# Tuning a minibinder against the RimM PRC barrel

Our target is the PRC barrel domain of the ribosome maturation factor RimM, from Leptospira borgpetersenii serovar Hardjo-bovis.

Here is its sequence: KDEFYVRDLIGLQAIDEFGKSLNWKLTDIQDNPAHPILVFSKSEEEEILIPFLHVFVGELNLEKKTIVLIQPELWN

Our starting design is a 75-residue minibinder: SAEQEETLRFMRIYLAPQADEDDPILAEVRALIARVEAASGAERSRLFRALTRLLHRAMRILRRKRRRRRRRRRQ

Here is the predicted structure of the unmutated complex.
């Protein structure tokens, strides 16, 4: 697979496994020694922190600017 | 599996050191990690699913703490 810079991922739109937009936008990625944490903006004052792990994150599509989240209702 | 190992690594390295000793959910994370690491076969799979559900709750706690810090900084 192609290698991507972290900044190229900012702005991706979160969608569910059926393709429906969650209206969450990736605004930051917090690096750490284990795995990055994806920071999505749900509203101006509310953020969602999702570890970048295969149990939570599905397909990433840079052409469509989307990222699939698995069982995203659990993050509300 | 590879998904289990990456998740366990994240919990050991990122979550466990963040645990507030007074937070019962983060204390439960440490205990469940140890149980998953000691288990095999079907028991490990069952415990791992429980750990994944606990991880959702743990991240919500960290989200609330981060929101509280931002509010204080924006005085």
């Amino acid at each position: 697979k192609d290698e991507f810079y972290v900044r190229d991922l900012i702005g991706l739109q979160a969608i569910d496994e059926f393709g429906k937009s969650l209206n969450w936008k990736l605004t930051d990625i917090q690096d750490n020694p284990a795995h990055p944490i994806l920071v999505f903006s749900k509203s101006e004052e509310e953020e969602i922190l999702i570890p970048f792990l295969h149990v939570f994150v599905g397909e990433l599509n840079l052409e469509k600017k989307t990222i699939v989240l698995i069982q995203p209702e659990l993050w509300n | 599996s590879a998904e289990q190992e990456e998740t366990l690594r994240f919990m050991r390295i990122y979550l466990a050191p963040q645990a507030d000793e007074d937070d019962p959910i983060l204390a439960e994370v440490r205990a469940l990690i140890a149980r998953v690491e000691a288990a095999s076969g079907a028991e490990r799979s069952r415990l791992f699913r429980a750990l994944t559900r606990l991880l959702h709750r743990a991240m919500r706690i960290l989200r609330r703490k981060r929101r509280r810090r931002r509010r204080r900084r924006r005085q």

The site on the target spans strands bearing D28, Q30, I37, V39, E47, L49 and P51, loops around N32 to H35 and L53 to F56, and a helix bearing L74 and W75. The binder meets it with helices 1 and 3. All the structures and outcomes we discuss are computed predictions, not measurements.

## 1. Y14W

Carrying Y14W in helix 1, the binder is predicted to bind far more strongly than the starting design. Tyrosine touches the target's N32 and I37, while tryptophan keeps only N32. But the pose shifts, bringing helix 1 against the target's P33, V55 and F56, so the gain may come from this reseating. We keep Y14W.

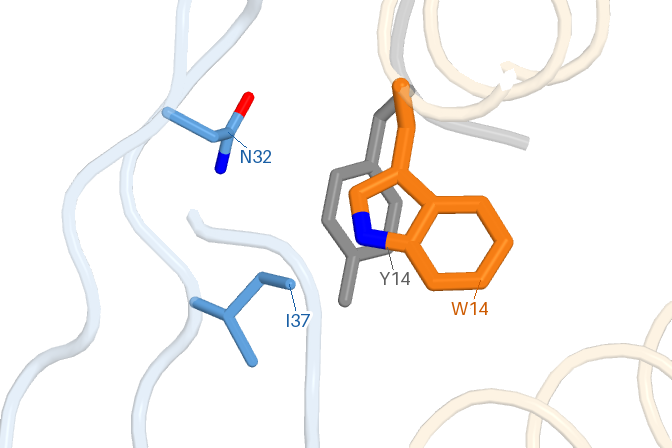
Y14W beside target N32 and I37, with the old side chain gray, the new one orange and target residues blue. The close-ups each come from a single predicted structure, whose polar contacts are dashed; only those that persist from model to model count as bonds in the text.

## 2. R63H

If R63H, in helix 3, is tested, it should come out behind the best design so far. Arginine forms salt bridges with the target's D28 and E47. In a shifted pose, the shorter, mostly neutral histidine hydrogen-bonds to E47 and misses D28. The lost charge pairing is a likely cause, and we keep arginine.

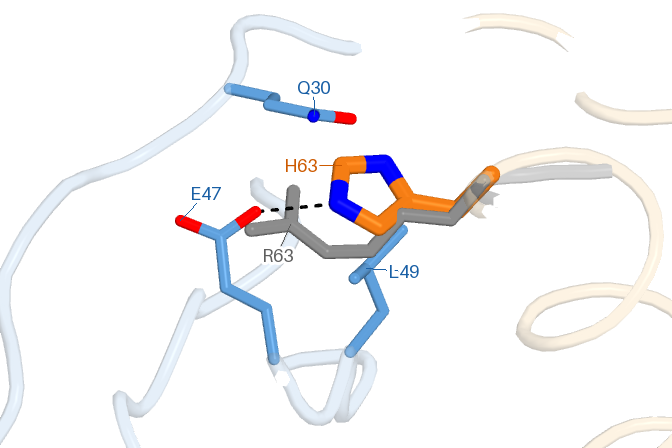
R63H near target Q30, E47 and L49, with the old binder laid onto the new pose.

## 3. T7Q and F10M

In the T7Q and F10M mutant, the binder's predicted hold on the target is far weaker. On helix 1, glutamine adds a hydrogen bond to the target's Q71, but methionine gives up the phenyl ring's contacts with target A34, H35, I37 and P51. We might suspect the missing ring, though the pair cannot separate the effects. Neither mutation stays.

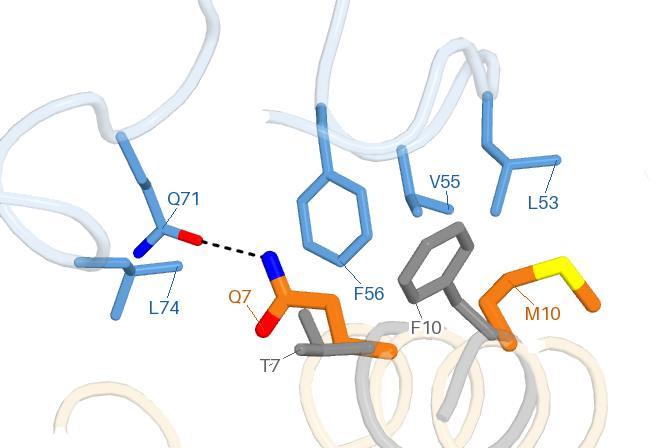
T7Q and F10M near target L53, V55, F56 and Q71, with the old binder laid onto the new pose.

## 4. E3Y and F10I

According to the structural model, E3Y with F10I greatly decreases binding. Beforehand, these helix 1 positions touch the target's V55 and the patch around its I37, respectively. The mutant cannot be placed reliably, so we have no new contacts to explain the drop. We discard both.

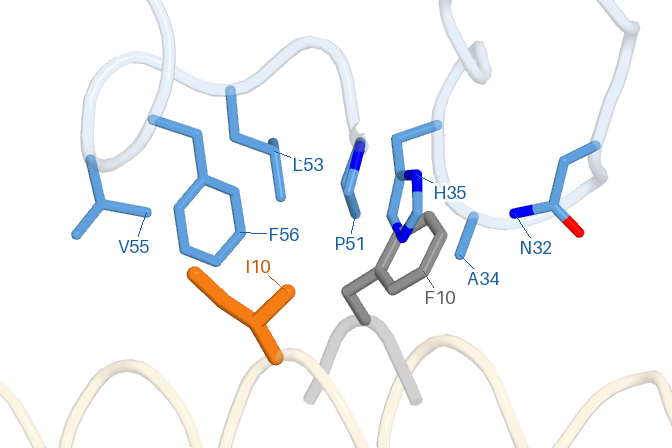
F10I with target residues including A34, H35, P51 and L53.

## 5. R67H

Carrying R67H, the binder forms a predicted interaction that roughly matches that of the best design so far. This helix 3 arginine pairs with the target's E47, whereas histidine finds no lasting partner. That bridge seems dispensable, perhaps because the binder's R63 also engages E47. We stay with R67.

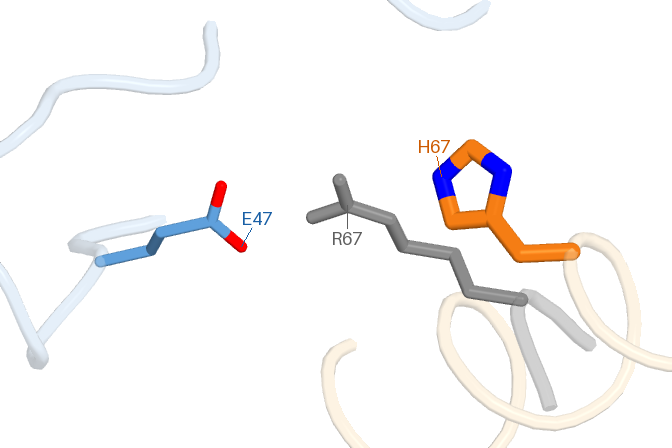
R67H beside target E47.

## 6. T52I

If we test T52I, we expect it to come out ahead of the best design so far. From helix 3, threonine only grazes the target's L74 and W75, while isoleucine settles against them. A larger, nonpolar side chain plausibly suits these greasy neighbours better. We carry T52I forward.

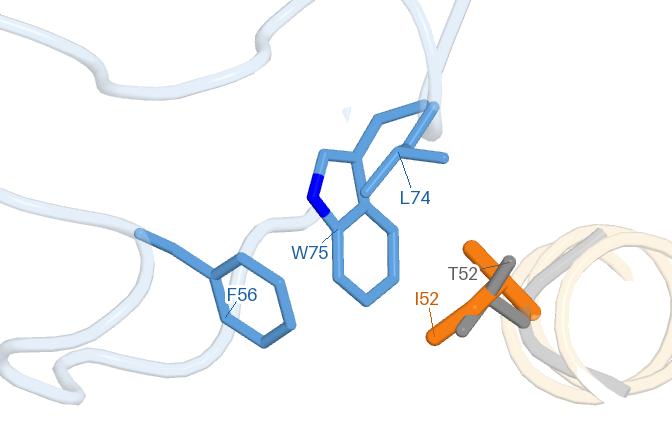
T52I with target F56, L74 and W75.

## 7. R63E

In the R63E mutant, the binder's modelled grip is far weaker. Glutamate hydrogen-bonds to the target's Q30, but it puts a negative charge beside D28 and E47, arginine's former salt-bridge partners. Attraction has presumably become repulsion, which would explain a larger penalty than with histidine. Arginine stays.

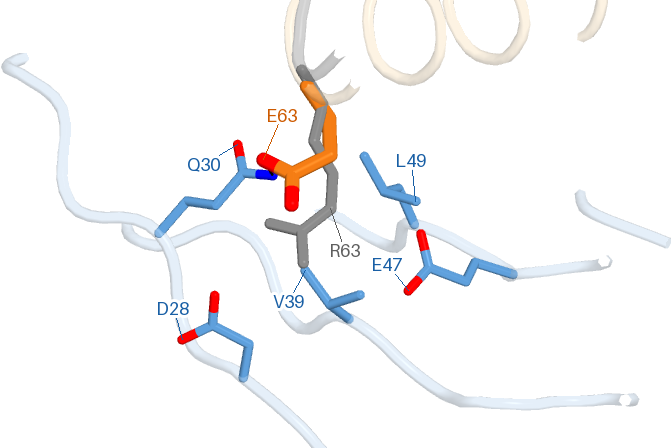
R63E among target D28, Q30, V39, E47 and L49.

## 8. E6D

According to the model, E6D leaves binding essentially unaffected. On helix 1, glutamate leans on the target's V55, and the shorter aspartate just brushes its L53. The charge is preserved, and the lost packing apparently matters little. We retain E6.

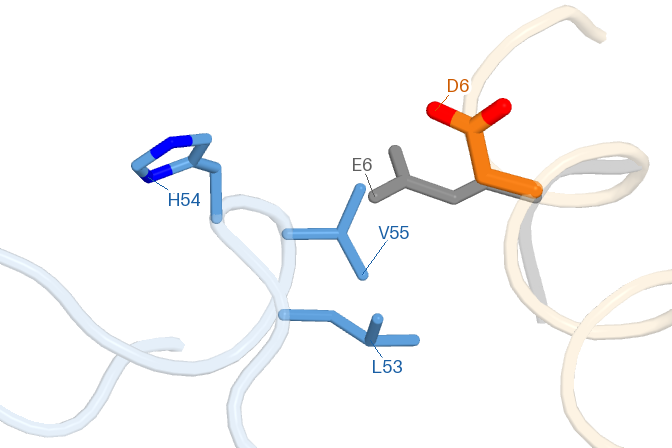
E6D near target L53, H54 and V55.

## 9. H56Y

With H56Y in helix 3, the computed interaction is far weaker than that of the best design so far. Histidine nestles against the target's I48, L49 and W75 and hydrogen-bonds to the L49 backbone. Tyrosine loses that bond and hardly reaches L49 or W75, while the binder's I52 and L55 also lose their packing with W75. The longer side chain probably fits poorly, so we keep histidine.

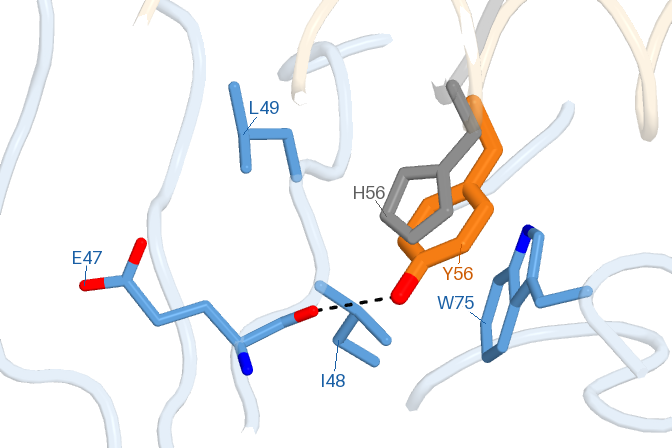
H56Y with target E47, I48, L49 and W75.

## 10. E3D and T7V

Tested together, E3D and T7V should come out ahead of the best design so far. These helix 1 positions keep their target partners, V55 and F56 respectively. Valine replaces threonine's hydroxyl with a methyl, which may suit the F56 ring, but the contacts don't settle which mutation helps. Both go forward.

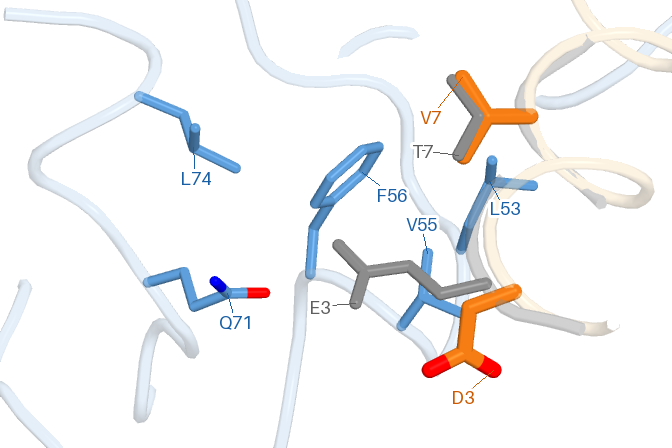
E3D and T7V near target L53, V55, F56, Q71 and L74.

## 11. D3Q, I13K, I52L and R63K

In the mutant combining D3Q, I13K, I52L and R63K, the predicted hold is weaker. Binder positions 3 and 52 keep their partners. Lysine at 13 loses the target's P33, and lysine at 63 pairs with target E47 but no longer D28. Either loss could contribute, and we adopt none of these mutations.

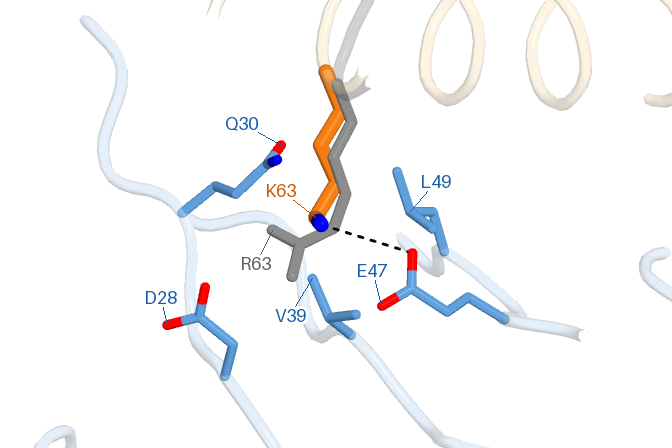
R63K among target D28, Q30, V39, E47 and L49.

## 12. R60V

The model suggests that R60V leaves binding about the same. Arginine rests on the target's L49, which valine scarcely reaches, while its helix 3 neighbours L55 and M59 gain contact with target W75. These changes may offset each other. We continue with R60.

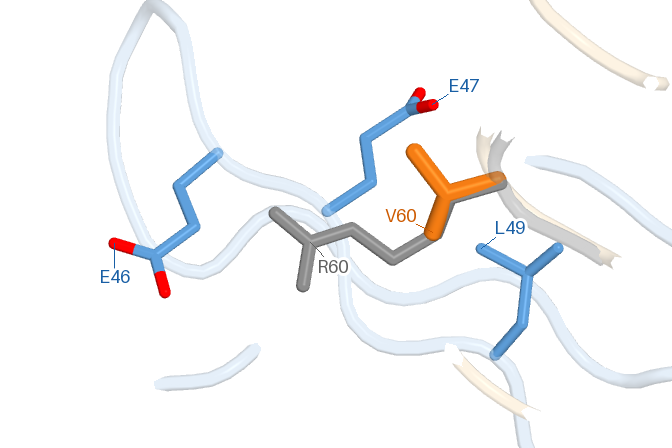
R60V near target E46, E47 and L49.

## 13. F10W, P17A, R60V and R74Q

Carrying F10W, P17A, R60V and R74Q, the binder is predicted to bind more strongly than the best design so far. Tryptophan keeps phenylalanine's target partners, adds N32, and hydrogen-bonds to the H35 backbone, something its indole NH allows and a phenyl ring cannot do. Alanine, like proline, touches target P33. Valine again loosens the contact with target L49, and binder position 74 has no stable partner either way.

F10W is the tempting explanation, especially as R60V alone changes little, but no mutant isolates it. We carry all four forward.

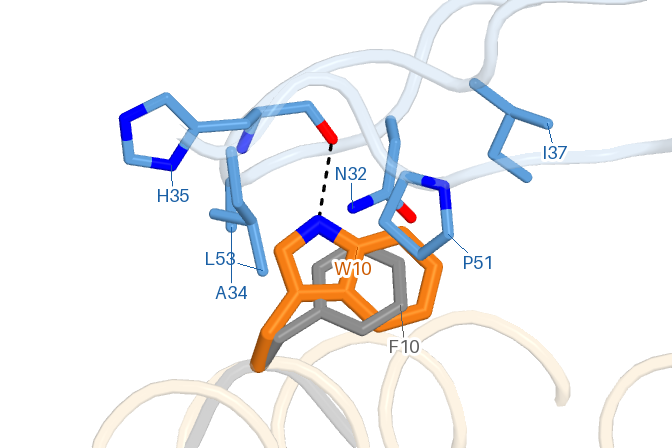
F10W among target N32, A34, H35, I37, P51 and L53.

## 14. D3E

If D3E is tested, it should finish about level with the best design so far. Either acid lies against the target's V55, so length seems unimportant here. This hints that T7V drives the gain in mutant 10, although the surrounding design now differs. We keep D3.

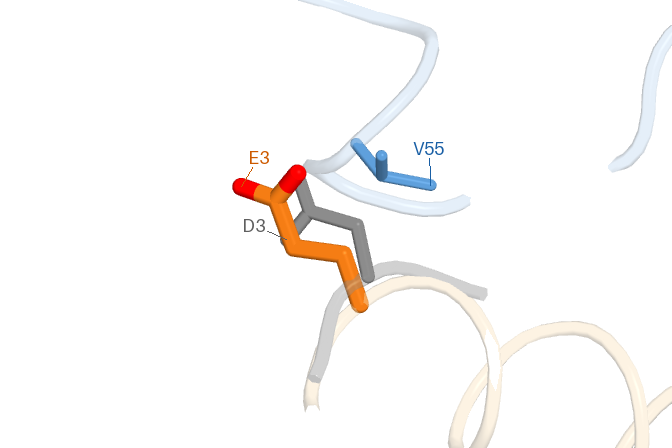
D3E beside target V55.

## 15. D3T and A17G

In the D3T and A17G mutant, the computed hold is essentially unchanged. Threonine takes over aspartate's contact with the target's V55, while glycine loses alanine's contact with target P33. Neither the charge nor that small contact looks essential. We leave the design as it is.

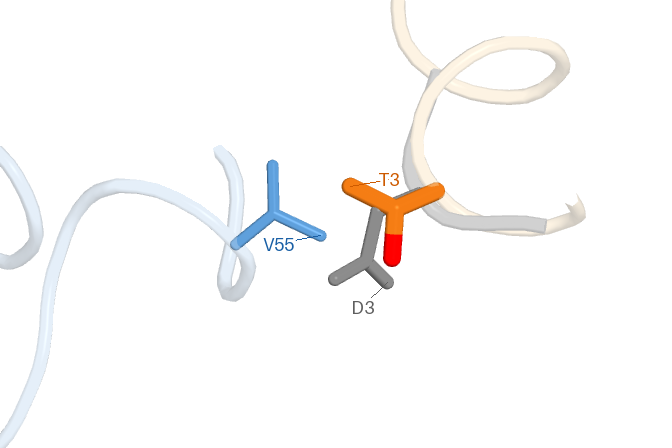
D3T beside target V55.

## 16. D3E, I52T, H56R and R63K

According to the model, combining D3E, I52T, H56R and R63K decreases binding. Arginine at 56 abandons the target's I48 and L49 and bonds to its N76 backbone instead. Lysine at 63 misses target D28, and threonine still meets target L74 and W75, though with less nonpolar surface. D3E is neutral alone, so the helix 3 mutations are the likelier causes. We keep none.

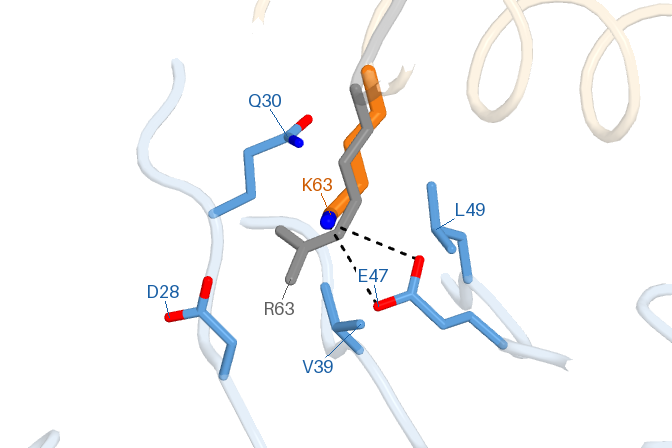
R63K with target D28, Q30, V39, E47 and L49.

## 17. E6A, I52V, L55I and R63K

With E6A, I52V, L55I and R63K, the predicted interaction is weaker than that of the best design so far. Alanine gives up only a glancing contact, and valine keeps the target's L74 and W75. Isoleucine at 55 only skims target W75, where leucine sits firmly, and lysine again loses target D28. That recurring loss is suggestive, but R63K is never tried alone. We set this mutant aside.

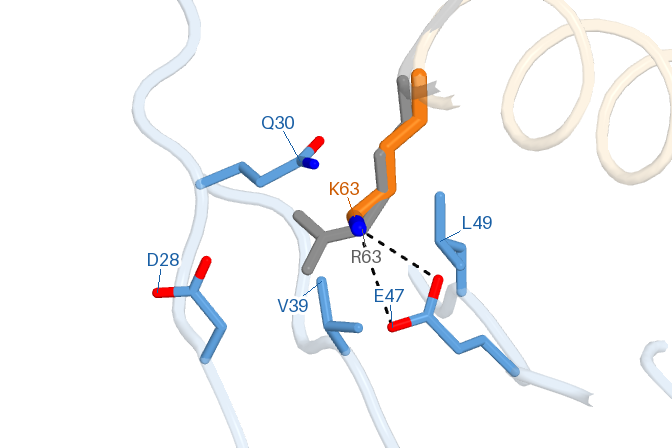
R63K near target D28, Q30, V39, E47 and L49.

## The resulting design

The overall best is mutant 13, predicted to bind far better than the start. It carries E3D, T7V, F10W, Y14W, P17A, T52I, R60V and R74Q.

Here is its sequence: SADQEEVLRWMRIWLAAQADEDDPILAEVRALIARVEAASGAERSRLFRALIRLLHRAMVILRRKRRRRRRRRQQ

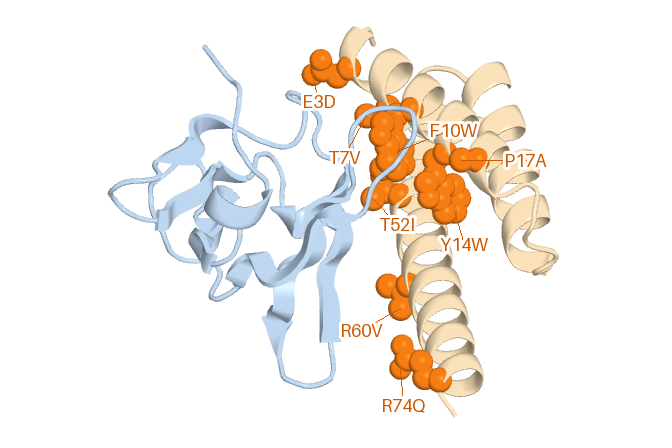
The final complex, with the target pale blue, the binder pale orange and side chains that differ from the start as orange spheres.

So what does this target want? On binder helix 1, the predictions favor tryptophan at 14, apparently for the pose it brings, and a large aromatic at 10, where tryptophan covers the target's H35, I37, P51 and L53 and adds a backbone hydrogen bond. They also lean toward a small nonpolar residue at 7, facing target F56.

On helix 3, they favor isoleucine at 52 against target L74 and W75, histidine at 56 bonded to the target's L49 backbone, and arginine at 63 bridging target D28 and E47. The binder's L55 and M59 supply nonpolar packing in between, while its positions 3, 6, 17, 60 and 67 tolerate at least some change.

The predictions argue most strongly against an acid at 63 or tyrosine at 56, and plainly against histidine at 63. From combined mutations only, they also warn against lysine at 63 and against giving up the aromatic ring at 10.